# Questions for an Endonuclease Surface: Reading a Minibinder Edit by Edit

## The starting design and how it sits

The starting design is a 92-residue minibinder, a small protein built mostly of helices. Its partner is an endonuclease, an enzyme that cuts nucleic acid chains internally, from an unclassified member of the Elusimicrobiota. The sequence used may be only one domain of it.

Target sequence: MNPQRLHVEYPNCNSLTPDWIVGFVDGEGCFHIGINKNDEVKSGYQVLPELTVVQHKRDIQLLYRLRTFMKCGVVRSNHGDRFCWRVRCLKNLVEIILPFFEKHPLKSKKNIEFHRFAKVVRMMEKDKHLTQEGFQKIIKIAEEMNRQEQREIRIKI

Starting binder sequence: DEETDELLKQPVPKDPEERKKMEMKLQFNFDMRFMKLLAKIDQAEPGSKKYNKLRKKFDKALEKFIEFHKKYGGKDGPPDPKADEEVERIIQ

Computed backbone of the complex, before any changes:
């Protein structure tokens, strides 16, 4: 059977709540703005916002429960015995992730990182990342997101 | 299921396009298996024979999933958000 020709309904096994998800993402979630070299892009760099949640393989069912509730993202291998639930699709970031955490705010300092992340995603929705000016603003925001841990972003222009 | 297990036994395709298609098919099949199993587990009484049988099926599927990721692991080149998007669209 061709899955693309059938609308696959989610299994009806939703035991998660928005409050539980907020707590889980506060603890285990990472909002990240990837800057990756890509010769097919005019700037030479791909901007890739992503939300990830990482779990050891023994808790992979939590990643699938999260996938089921949020109705977006993929479950993929990570390093070692770890897997992640990951959202990179811009449409789903704009339509699902941003509205969810705007309605259900994170309780830790990750809420600050979320709002920086959201600003970049909204800029990309408007194709601002395709301009030199927009790209430079995105780089500045990404650097601010990493300031307290002083992770160096080596950007060659 | 039997189709996924048979596909996993086959060598990883050498052609990049065929490898990508097989990886996506395997990933979709495992996603559906896990989500269907979790739905059944949630409806079974904890500690029952049915619950324990489903838990064992889940653990066995996980062993195969780990094998899948070891076999198809190692990603070179820039991330491709369109690949994630295709998997997300099929499951939705």
């Amino acid at each position: 059977m061709n899955p693309q020709r059938l609308h696959v309904e989610y299994p009806n096994c939703n035991s998660l709540t928005p409050d539980w998800i907020v707590g889980f993402v506060d603890g285990e979630g990472c909002f990240h703005i990837g800057i990756n070299k890509n010769d097919e892009v005019k700037s030479g760099y791909q901007v890739l916002p992503e939300l990830t949640v990482v779990q050891h393989k023994r808790d992979i069912q939590l990643l699938y429960r999260l996938r089921t509730f949020m109705k977006c993202g993929v479950v993929r291998s990570n390093h070692g015995d770890r897997f992640c639930w990951r959202v990179r699709c811009l449409k789903n970031l704009v339509e699902i992730i941003l509205p969810f955490f705007e309605k259900h705010p994170l309780k830790s300092k990750k809420n600050i990182e979320f709002h920086r992340f959201a600003k970049v995603v909204r800029m990309m929705e408007k194709d601002k990342h395709l301009t030199q000016e927009g790209f430079q603003k995105i780089i500045k925001i990404a650097e601010e997101m990493n300031r307290q841990e002083q992770r160096e972003i080596r950007i060659k222009i | 299921d039997e189709e996924t297990d048979e596909l996993l036994k086959q060598p990883v395709p050498k052609d990049p396009e065929e490898r990508k298609k097989m990886e996506m098919k395997l990933q979709f099949n495992f996603d559906m298996r896990f989500m269907k199993l979790l739905a059944k587990i949630d409806q079974a009484e904890p500690g029952s024979k049915k619950y324990n049988k489903l838990r064992k099926k889940f653990d066995k599927a996980l062993e195969k999933f780990i094998e899948f990721h070891k076999k198809y692991g190692g990603k070179d080149g820039p991330p491709d958000p369109k690949a994630d998007e295709e998997v997300e669209r099929i499951i939705q």

All structures and binding effects described here come from a structure prediction model; none was measured in a laboratory.

In the model, binder helix 2 lies along a target helix. Its Asp31 and Phe34 meet the target's Tyr64, Leu38 rests on Gln61 and Arg65, and Asp42 forms a salt bridge with Arg65. Binder helix 3 brings Phe58, Leu62, Phe65 and Ile66 to a greasy patch around the target's Ile60 and Phe83. Helix 4 and the loop before it reach the target's strands and loops, where Asp84 pairs with Arg76 and Arg86.

Each candidate below edits the working design, the best version so far. An edit is carried forward only when the text says so.

## L38Y with A39I

What happens when helix 2 gets a bulkier pair? Leu38 rests on the target's Gln61 and Arg65; its neighbor Ala39 touches nothing on the target.

Prediction: this candidate is strongly harmful to binding, and the working design stays as it was. Tyr38 keeps both old contacts and adds Cys13 and Thr68, while Ile39 still touches nothing. More contact is not better here; perhaps the larger ring crowds a spot that suits Leu, though A39I may share the blame.

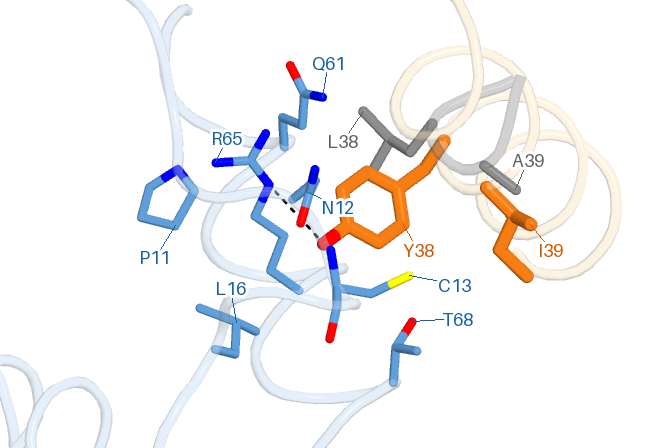
Close-up of L38Y and A39I, old side chains gray, new ones orange and target residues blue, including Cys13, Gln61, Arg65 and Thr68. Only one of the repeated predictions is pictured each time, with dashes for its possible hydrogen bonds; the text counts only contacts that most of the models share.

## Q27E, K36V and L38Y

Can Tyr38 do better in other company? Gln27, on helix 2, hydrogen-bonds to the backbone of the target's Val75 and lies against Arg76. Lys36 has no target contact, and Leu38 sits on Gln61 and Arg65.

Prediction: the trio is expected to diminish binding severely, so none of it is kept. The model finds no trustworthy placement for the binder, which leaves no new contacts to interpret. The three edits cannot be separated.

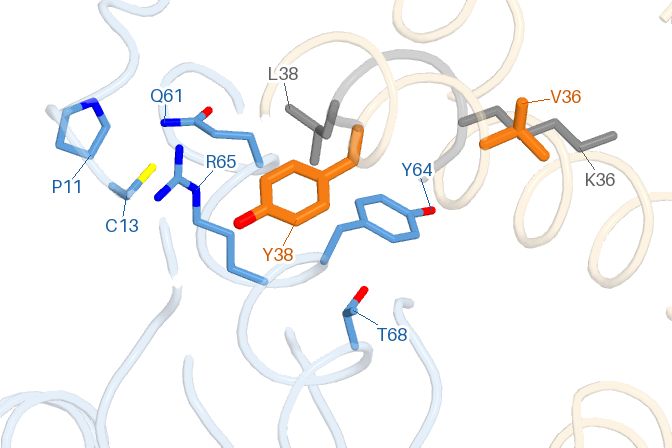
Close-up of L38Y and K36V, with target residues including Gln61, Tyr64 and Arg65.

## Q27L with E88D

Does position 27 need its polar group, and does position 88 need its length? Gln27 makes the contacts just described. Glu88, on helix 4, hydrogen-bonds to the target's Asn92 and to the backbone of Gly73.

Prediction: the pair is harmless, about level with the working design, which does not change. Leu27 still covers Arg76 but loses the hydrogen bond to Val75. Asp88 keeps its hydrogen bonds and gains a salt bridge with the target's Arg67. That new charge pairing may offset what is lost at position 27.

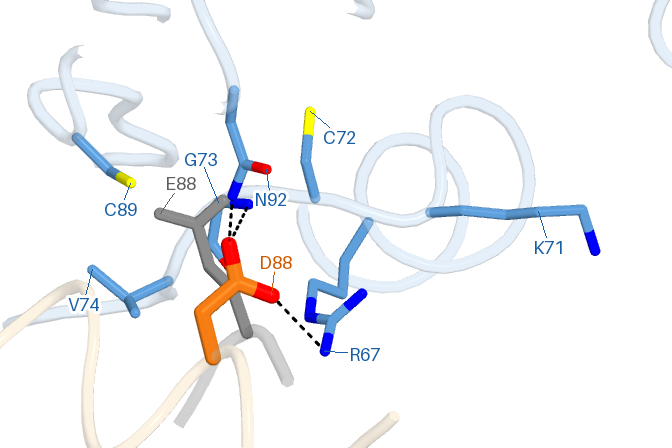
Close-up of E88D, with target residues including Arg67, Gly73 and Asn92.

## R33K, E85D and I91L

How much do three conservative swaps matter? Arg33 has no target contact. On helix 4, Glu85 leans on the target's Cys89 and Ile91 on its Arg67.

Prediction: no real change in binding is expected, and the working design stands. Lys33 still touches nothing, while Asp85 and Leu91 both lose their contacts. Binder His69 and Asp84 also let go of Arg76. The contacts do not explain why these losses cost so little.

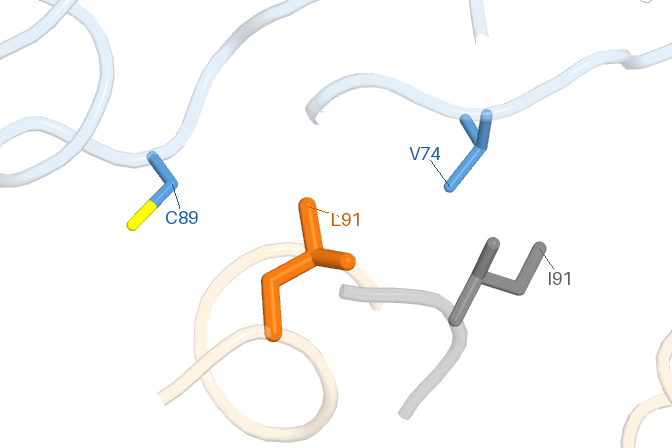
Close-up of I91L, the old binder laid onto the new pose, with the target's Val74 and Cys89.

## L38P with Q92E

Can proline stand in the middle of helix 2? Leu38 rests on the target's Gln61 and Arg65. Near the binder's end, Gln92 hydrogen-bonds to the backbone of Lys71.

Prediction: this candidate plainly underperforms the working design in silico and is dropped. Pro38 keeps only a glancing touch on Arg65, and Glu92 only grazes Lys71. Proline commonly disrupts helices and is a likely culprit, but Q92E was not tested apart from it.

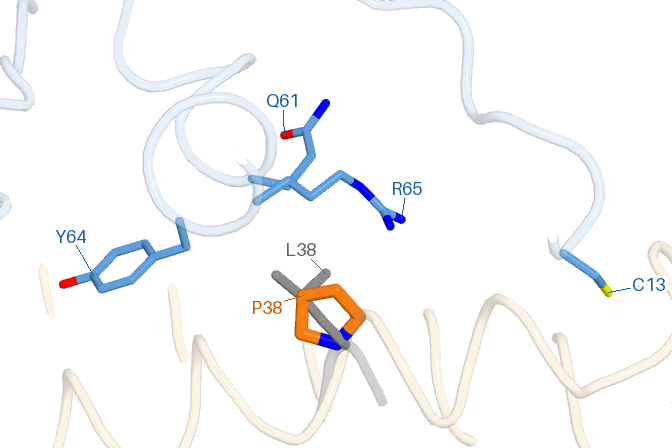
Close-up of L38P, with target residues Cys13, Gln61, Tyr64 and Arg65.

## V12P, M35I and A61V

Do edits at or beyond the rim of the interface matter? Val12, in a loop, and Ala61, on helix 3, touch no target residue. Met35, on helix 2, lightly brushes the target's Tyr64, Arg67 and Thr68.

Prediction: the trio is helpful, a plain gain, and all three edits enter the working design. Yet Pro12 and Val61 still make no contact, and Ile35 brushes only Tyr64 and Thr68. The contacts do not explain the gain, and no single edit can claim it.

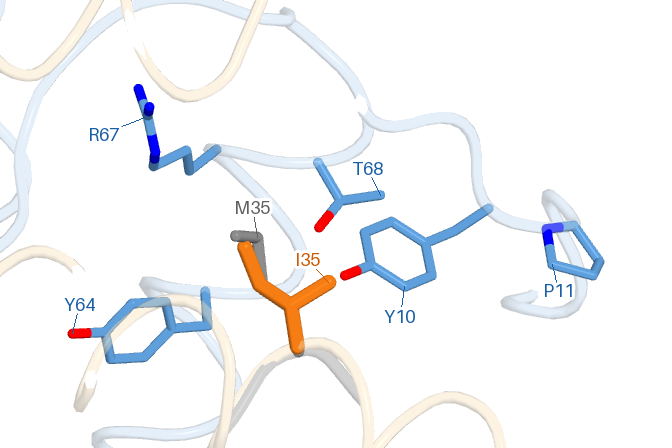
Close-up of M35I, with target residues including Tyr64, Arg67 and Thr68.

## D31A with V87E

What if one acid leaves and another arrives? Asp31, on helix 2, hydrogen-bonds to the target's Tyr64. Val87, on helix 4, lies against Val74.

Prediction: the swap is harmless overall, and the working design is unchanged. Ala31 only grazes Tyr64. Glu87 stays on Val74 and forms a salt bridge with Arg76, a natural match of opposite charges that may make up for the lost hydrogen bond.

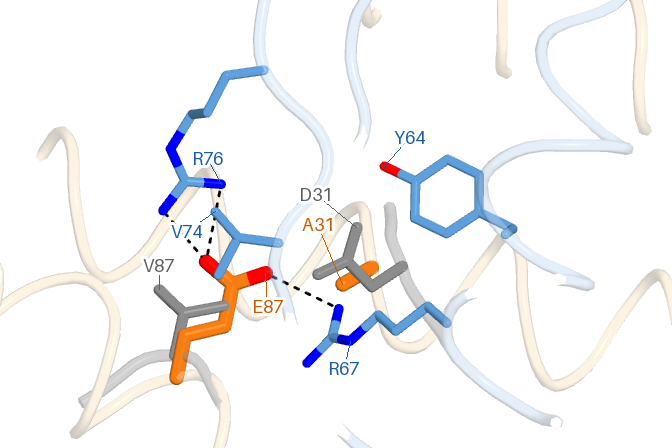
Close-up of V87E and D31A, with target residues Tyr64, Arg67, Val74 and Arg76.

## D31V, L62M and E85G

Is valine as acceptable as alanine at position 31? Asp31 still bonds to the target's Tyr64, Leu62 sits on Ile60 and Glu85 leans on Cys89.

Prediction: binding is set to diminish drastically, and the working design keeps its original residues. The binder's placement is no longer reliable, so there are no contacts to read. Any of the three edits could be responsible.

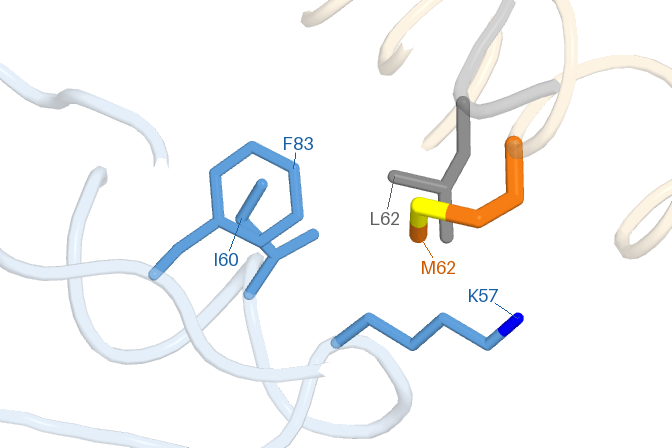
Close-up of L62M, with the target's Lys57, Ile60 and Phe83.

## D42M, F65Y and V87E

Glu87 returns, but what if Asp42 goes? Asp42 forms a salt bridge with the target's Arg65. Phe65 fills the patch at Ile60 and Phe83, and Val87 touches Val74.

Prediction: strongly harmful, so the edits are discarded. Tyr65 holds the patch and adds a hydrogen bond to the backbone of Val75, and Glu87 pairs with Arg76 and Arg86. Met42 still lies on Arg65 but without a charge to answer it, and the whole pose shifts. That lost pairing is one plausible reason, not an isolated one.

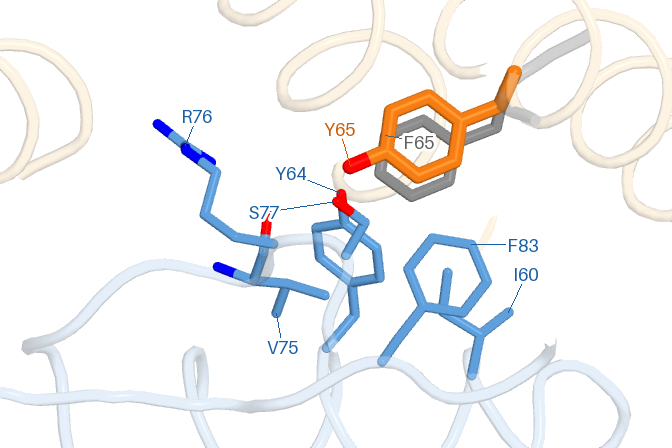
Close-up of F65Y, with target residues including Ile60, Val75 and Phe83.

## D31V, F58L and I91D

Does Val31 fare better with different partners? Asp31 bonds to the target's Tyr64, Phe58 covers Ile60 and Gln61, and Ile91 lies on Arg67.

Prediction: this candidate falls far short of the working design in silico, and nothing is kept. Again no dependable pose emerges. Val31 is common to both such failures, which raises suspicion without proving its guilt.

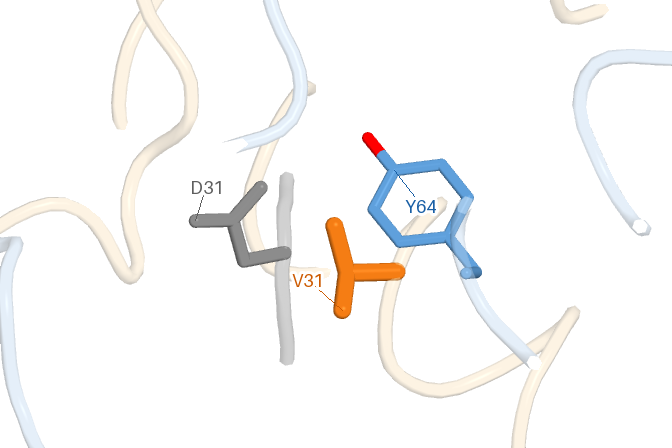
Close-up of D31V, with the target's Tyr64.

## L7E with M24L

Can residues that never meet the target affect binding? Leu7, on helix 1, and Met24, on helix 2, have no target contacts.

Prediction: the pair is expected to boost binding plainly, and both edits join the working design. Glu7 and Leu24 still touch nothing, though binder Asp84 gains a salt bridge with the target's Arg88. The contacts offer no clear reason for the gain.

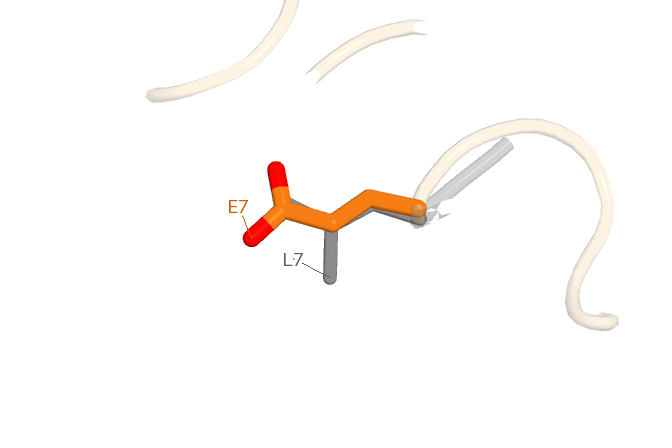
Close-up of L7E, where no target residue is close enough to be drawn.

## A83V with E88R

Can the charge at position 88 be reversed? Glu88 lies against the target's Cys72 and Gly73 and hydrogen-bonds to Asn92 and the Gly73 backbone. Ala83, in the loop before helix 4, grazes Arg76.

Prediction: harmless, with no meaningful difference, so the working design stays. The pose shifts: Arg88 now only grazes Asn146 and Val83 touches nothing. Elsewhere, binder Glu23 pairs with Arg76 and Asp76 with Arg86, and these new salt bridges may compensate.

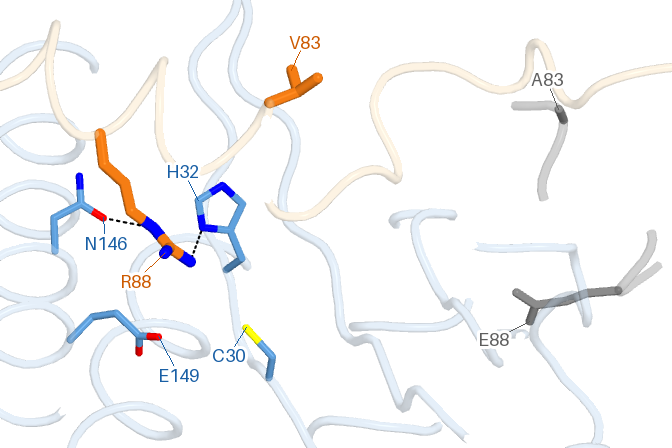
Close-up of E88R and A83V, the old binder laid onto the new pose, with target residues including His32 and Asn146.

## K50E, R55M and E88L

What if position 88 carries no charge at all? Glu88 has the contacts just described. On helix 3, Lys50 touches nothing and Arg55 grazes the target's Gln61.

Prediction: the trio is harmful, a plain loss, and is not carried forward. None of the three new side chains meets the target. The pose shifts, and Asp84 loses its salt bridges with Arg76 and Arg88, although Glu23 gains one with Arg76. Greasy Leu88 cannot replace the polar contacts of Glu88, a possible reason for the loss.

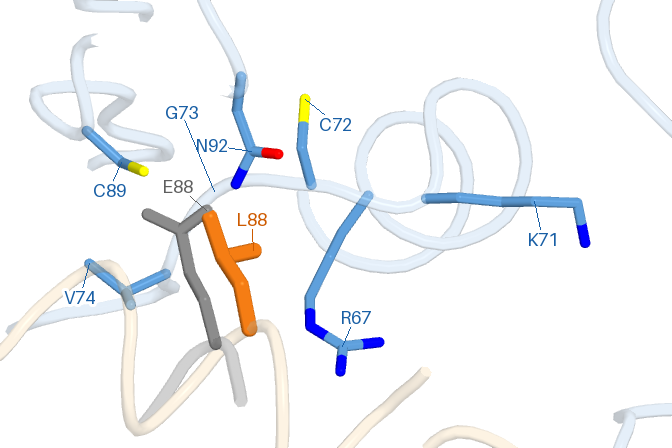
Close-up of E88L, with target residues including Arg67, Gly73 and Asn92.

## E85F, R89G and I90G

How much change can helix 4 absorb? Glu85 leans on the target's Cys89; Arg89 and Ile90 touch nothing.

Prediction: about even with the working design, which remains in place. In a shifted pose, Phe85 moves to the target's Gln46, while both glycines are free of contact. Glu23 pairs with Arg76 and Phe28 reaches Val8, but Asp84 leaves Val74. Gains and losses may simply balance.

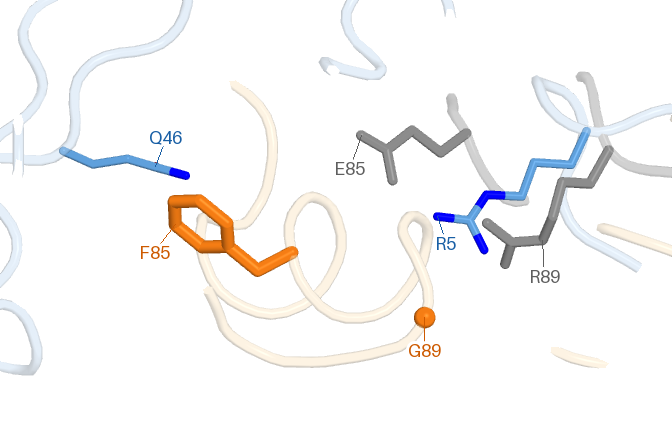
Close-up of E85F and R89G, the old binder laid onto the new pose, with the target's Arg5 and Gln46.

## K50E, R55M and A83S

Two helix 3 edits return; does a new partner change their fate? Lys50 touches nothing, Arg55 grazes the target's Gln61 and Ala83 grazes Arg76.

Prediction: helpful this time, plainly outperforming the working design, and all three edits are adopted. Met55 now rests on the target's Tyr10, which it did not reach alongside Leu88. Glu50 and Ser83 touch nothing. The pose shifts, Glu23 pairs with Arg76, and the backbone of Gly74 hydrogen-bonds to Arg76. Met55's greasy contact with an aromatic ring may contribute, but the edits were not separated.

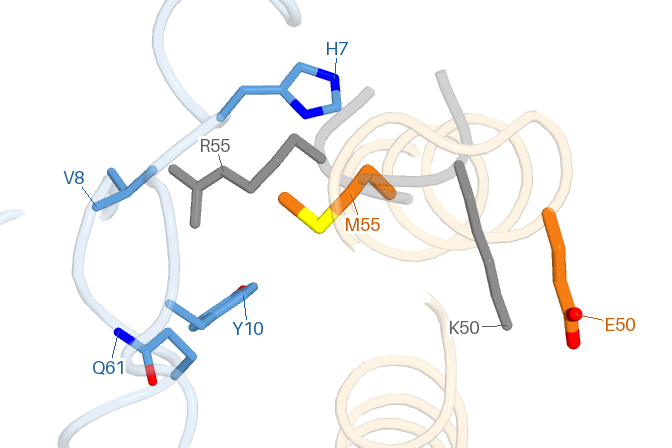
Close-up of R55M and K50E, with the target's His7, Val8, Tyr10 and Gln61.

## L24M with H69Q

Is histidine special at position 69? His69, on helix 3, lies against the target's Arg76 and Ser77. Leu24 touches nothing.

Prediction: harmless, with binding essentially unchanged, and the working design keeps Leu24 and His69. Gln69 holds both contacts and hydrogen-bonds to Ser77, including its backbone, while Gln27 loses its hydrogen bond to Arg76. Both His and Gln are polar, which may be enough here.

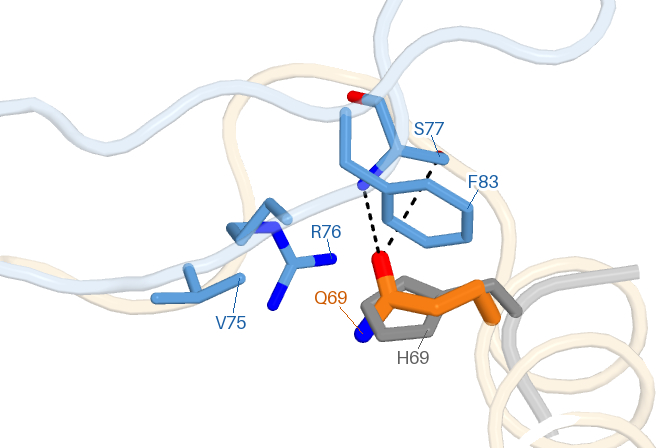
Close-up of H69Q, with the target's Val75, Arg76, Ser77 and Phe83.

## L38M, K56Y and F58I

Can the greasy contacts change shape? Leu38 rests on the target's Gln61 and Arg65, Phe58 covers Ile60 and Gln61, and Lys56 grazes His7.

Prediction: neither better nor worse to any real degree, so the edits are left out. Met38 keeps its contacts and adds Tyr64. Ile58 only grazes Gln61, and Tyr56 touches nothing. Binder Phe34 gains Ile60, which may cover for the smaller residue at 58.

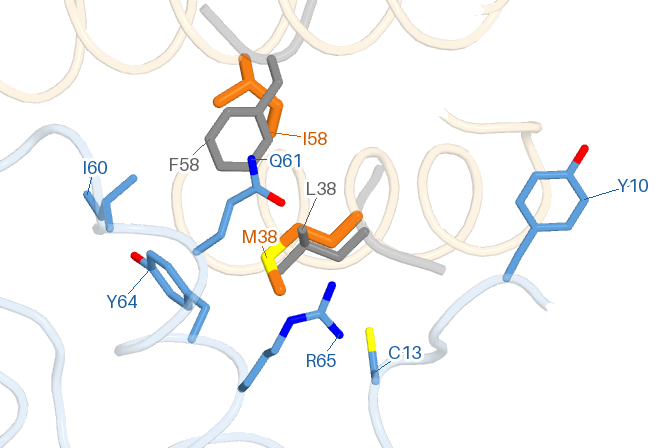
Close-up of L38M and F58I, with target residues including Ile60, Gln61, Tyr64 and Arg65.

## The final design

The best design overall is the working design after K50E, R55M and A83S. It also carries V12P, M35I, A61V, L7E and M24L, and it is predicted to bind far better than the starting design.

Final binder sequence: DEETDEELKQPPPKDPEERKKMELKLQFNFDMRFIKLLAKIDQAEPGSKEYNKLMKKFDKVLEKFIEFHKKYGGKDGPPDPKSDEEVERIIQ

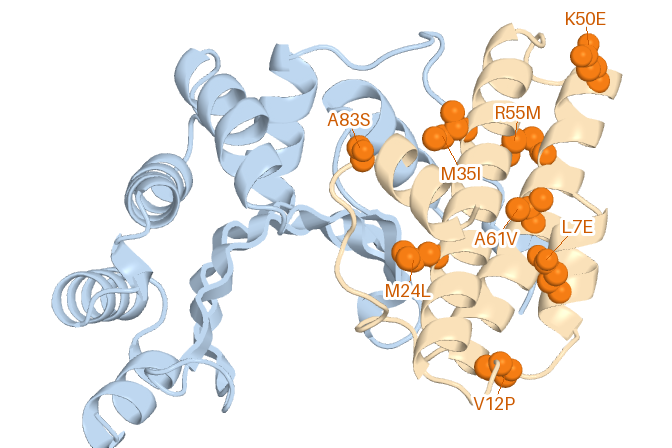
The whole final complex, target pale blue and binder pale orange, with side chains that differ from the start as orange spheres.

## What this target wants from a binder

The predictions favor a greasy core edged with acids. On helix 3, Phe58, Leu62, Phe65 and Ile66 cover the target's Ile60 and Phe83, and Met55 adds Tyr10. Position 58 tolerates Ile in one mixed candidate. On helix 2, position 38 favors a flexible, medium-sized greasy side chain: Leu serves and Met is tolerated, while Tyr and Pro appear only in losing combinations.

The target's arginines favor acidic partners. In the final model, Glu23 pairs with Arg76, Asp31 and Asp84 with Arg67, Asp42 with Arg65, and Asp80 with Arg86. Keeping Asp42 looks prudent, since its one replacement came with a large loss. Asp31 is less clear: Ala was tolerated beside V87E, but Val appeared in two severe failures. Losing the Tyr64 hydrogen bond therefore cannot be the whole story.

Polar residues suit the strand edge. His or Gln serves at 69, and Gln27 reaches Val75 and Arg76, though Leu27 was tolerated beside E88D. Position 88 accepted Asp and Arg in mixed candidates, while uncharged Leu came with a loss.

The predictions advise against proline within helix 2, extra bulk at position 38 and judging a design by its number of contacts. Two of the gains came from groups of edits with little or no direct contact with the target, and their cause remains open.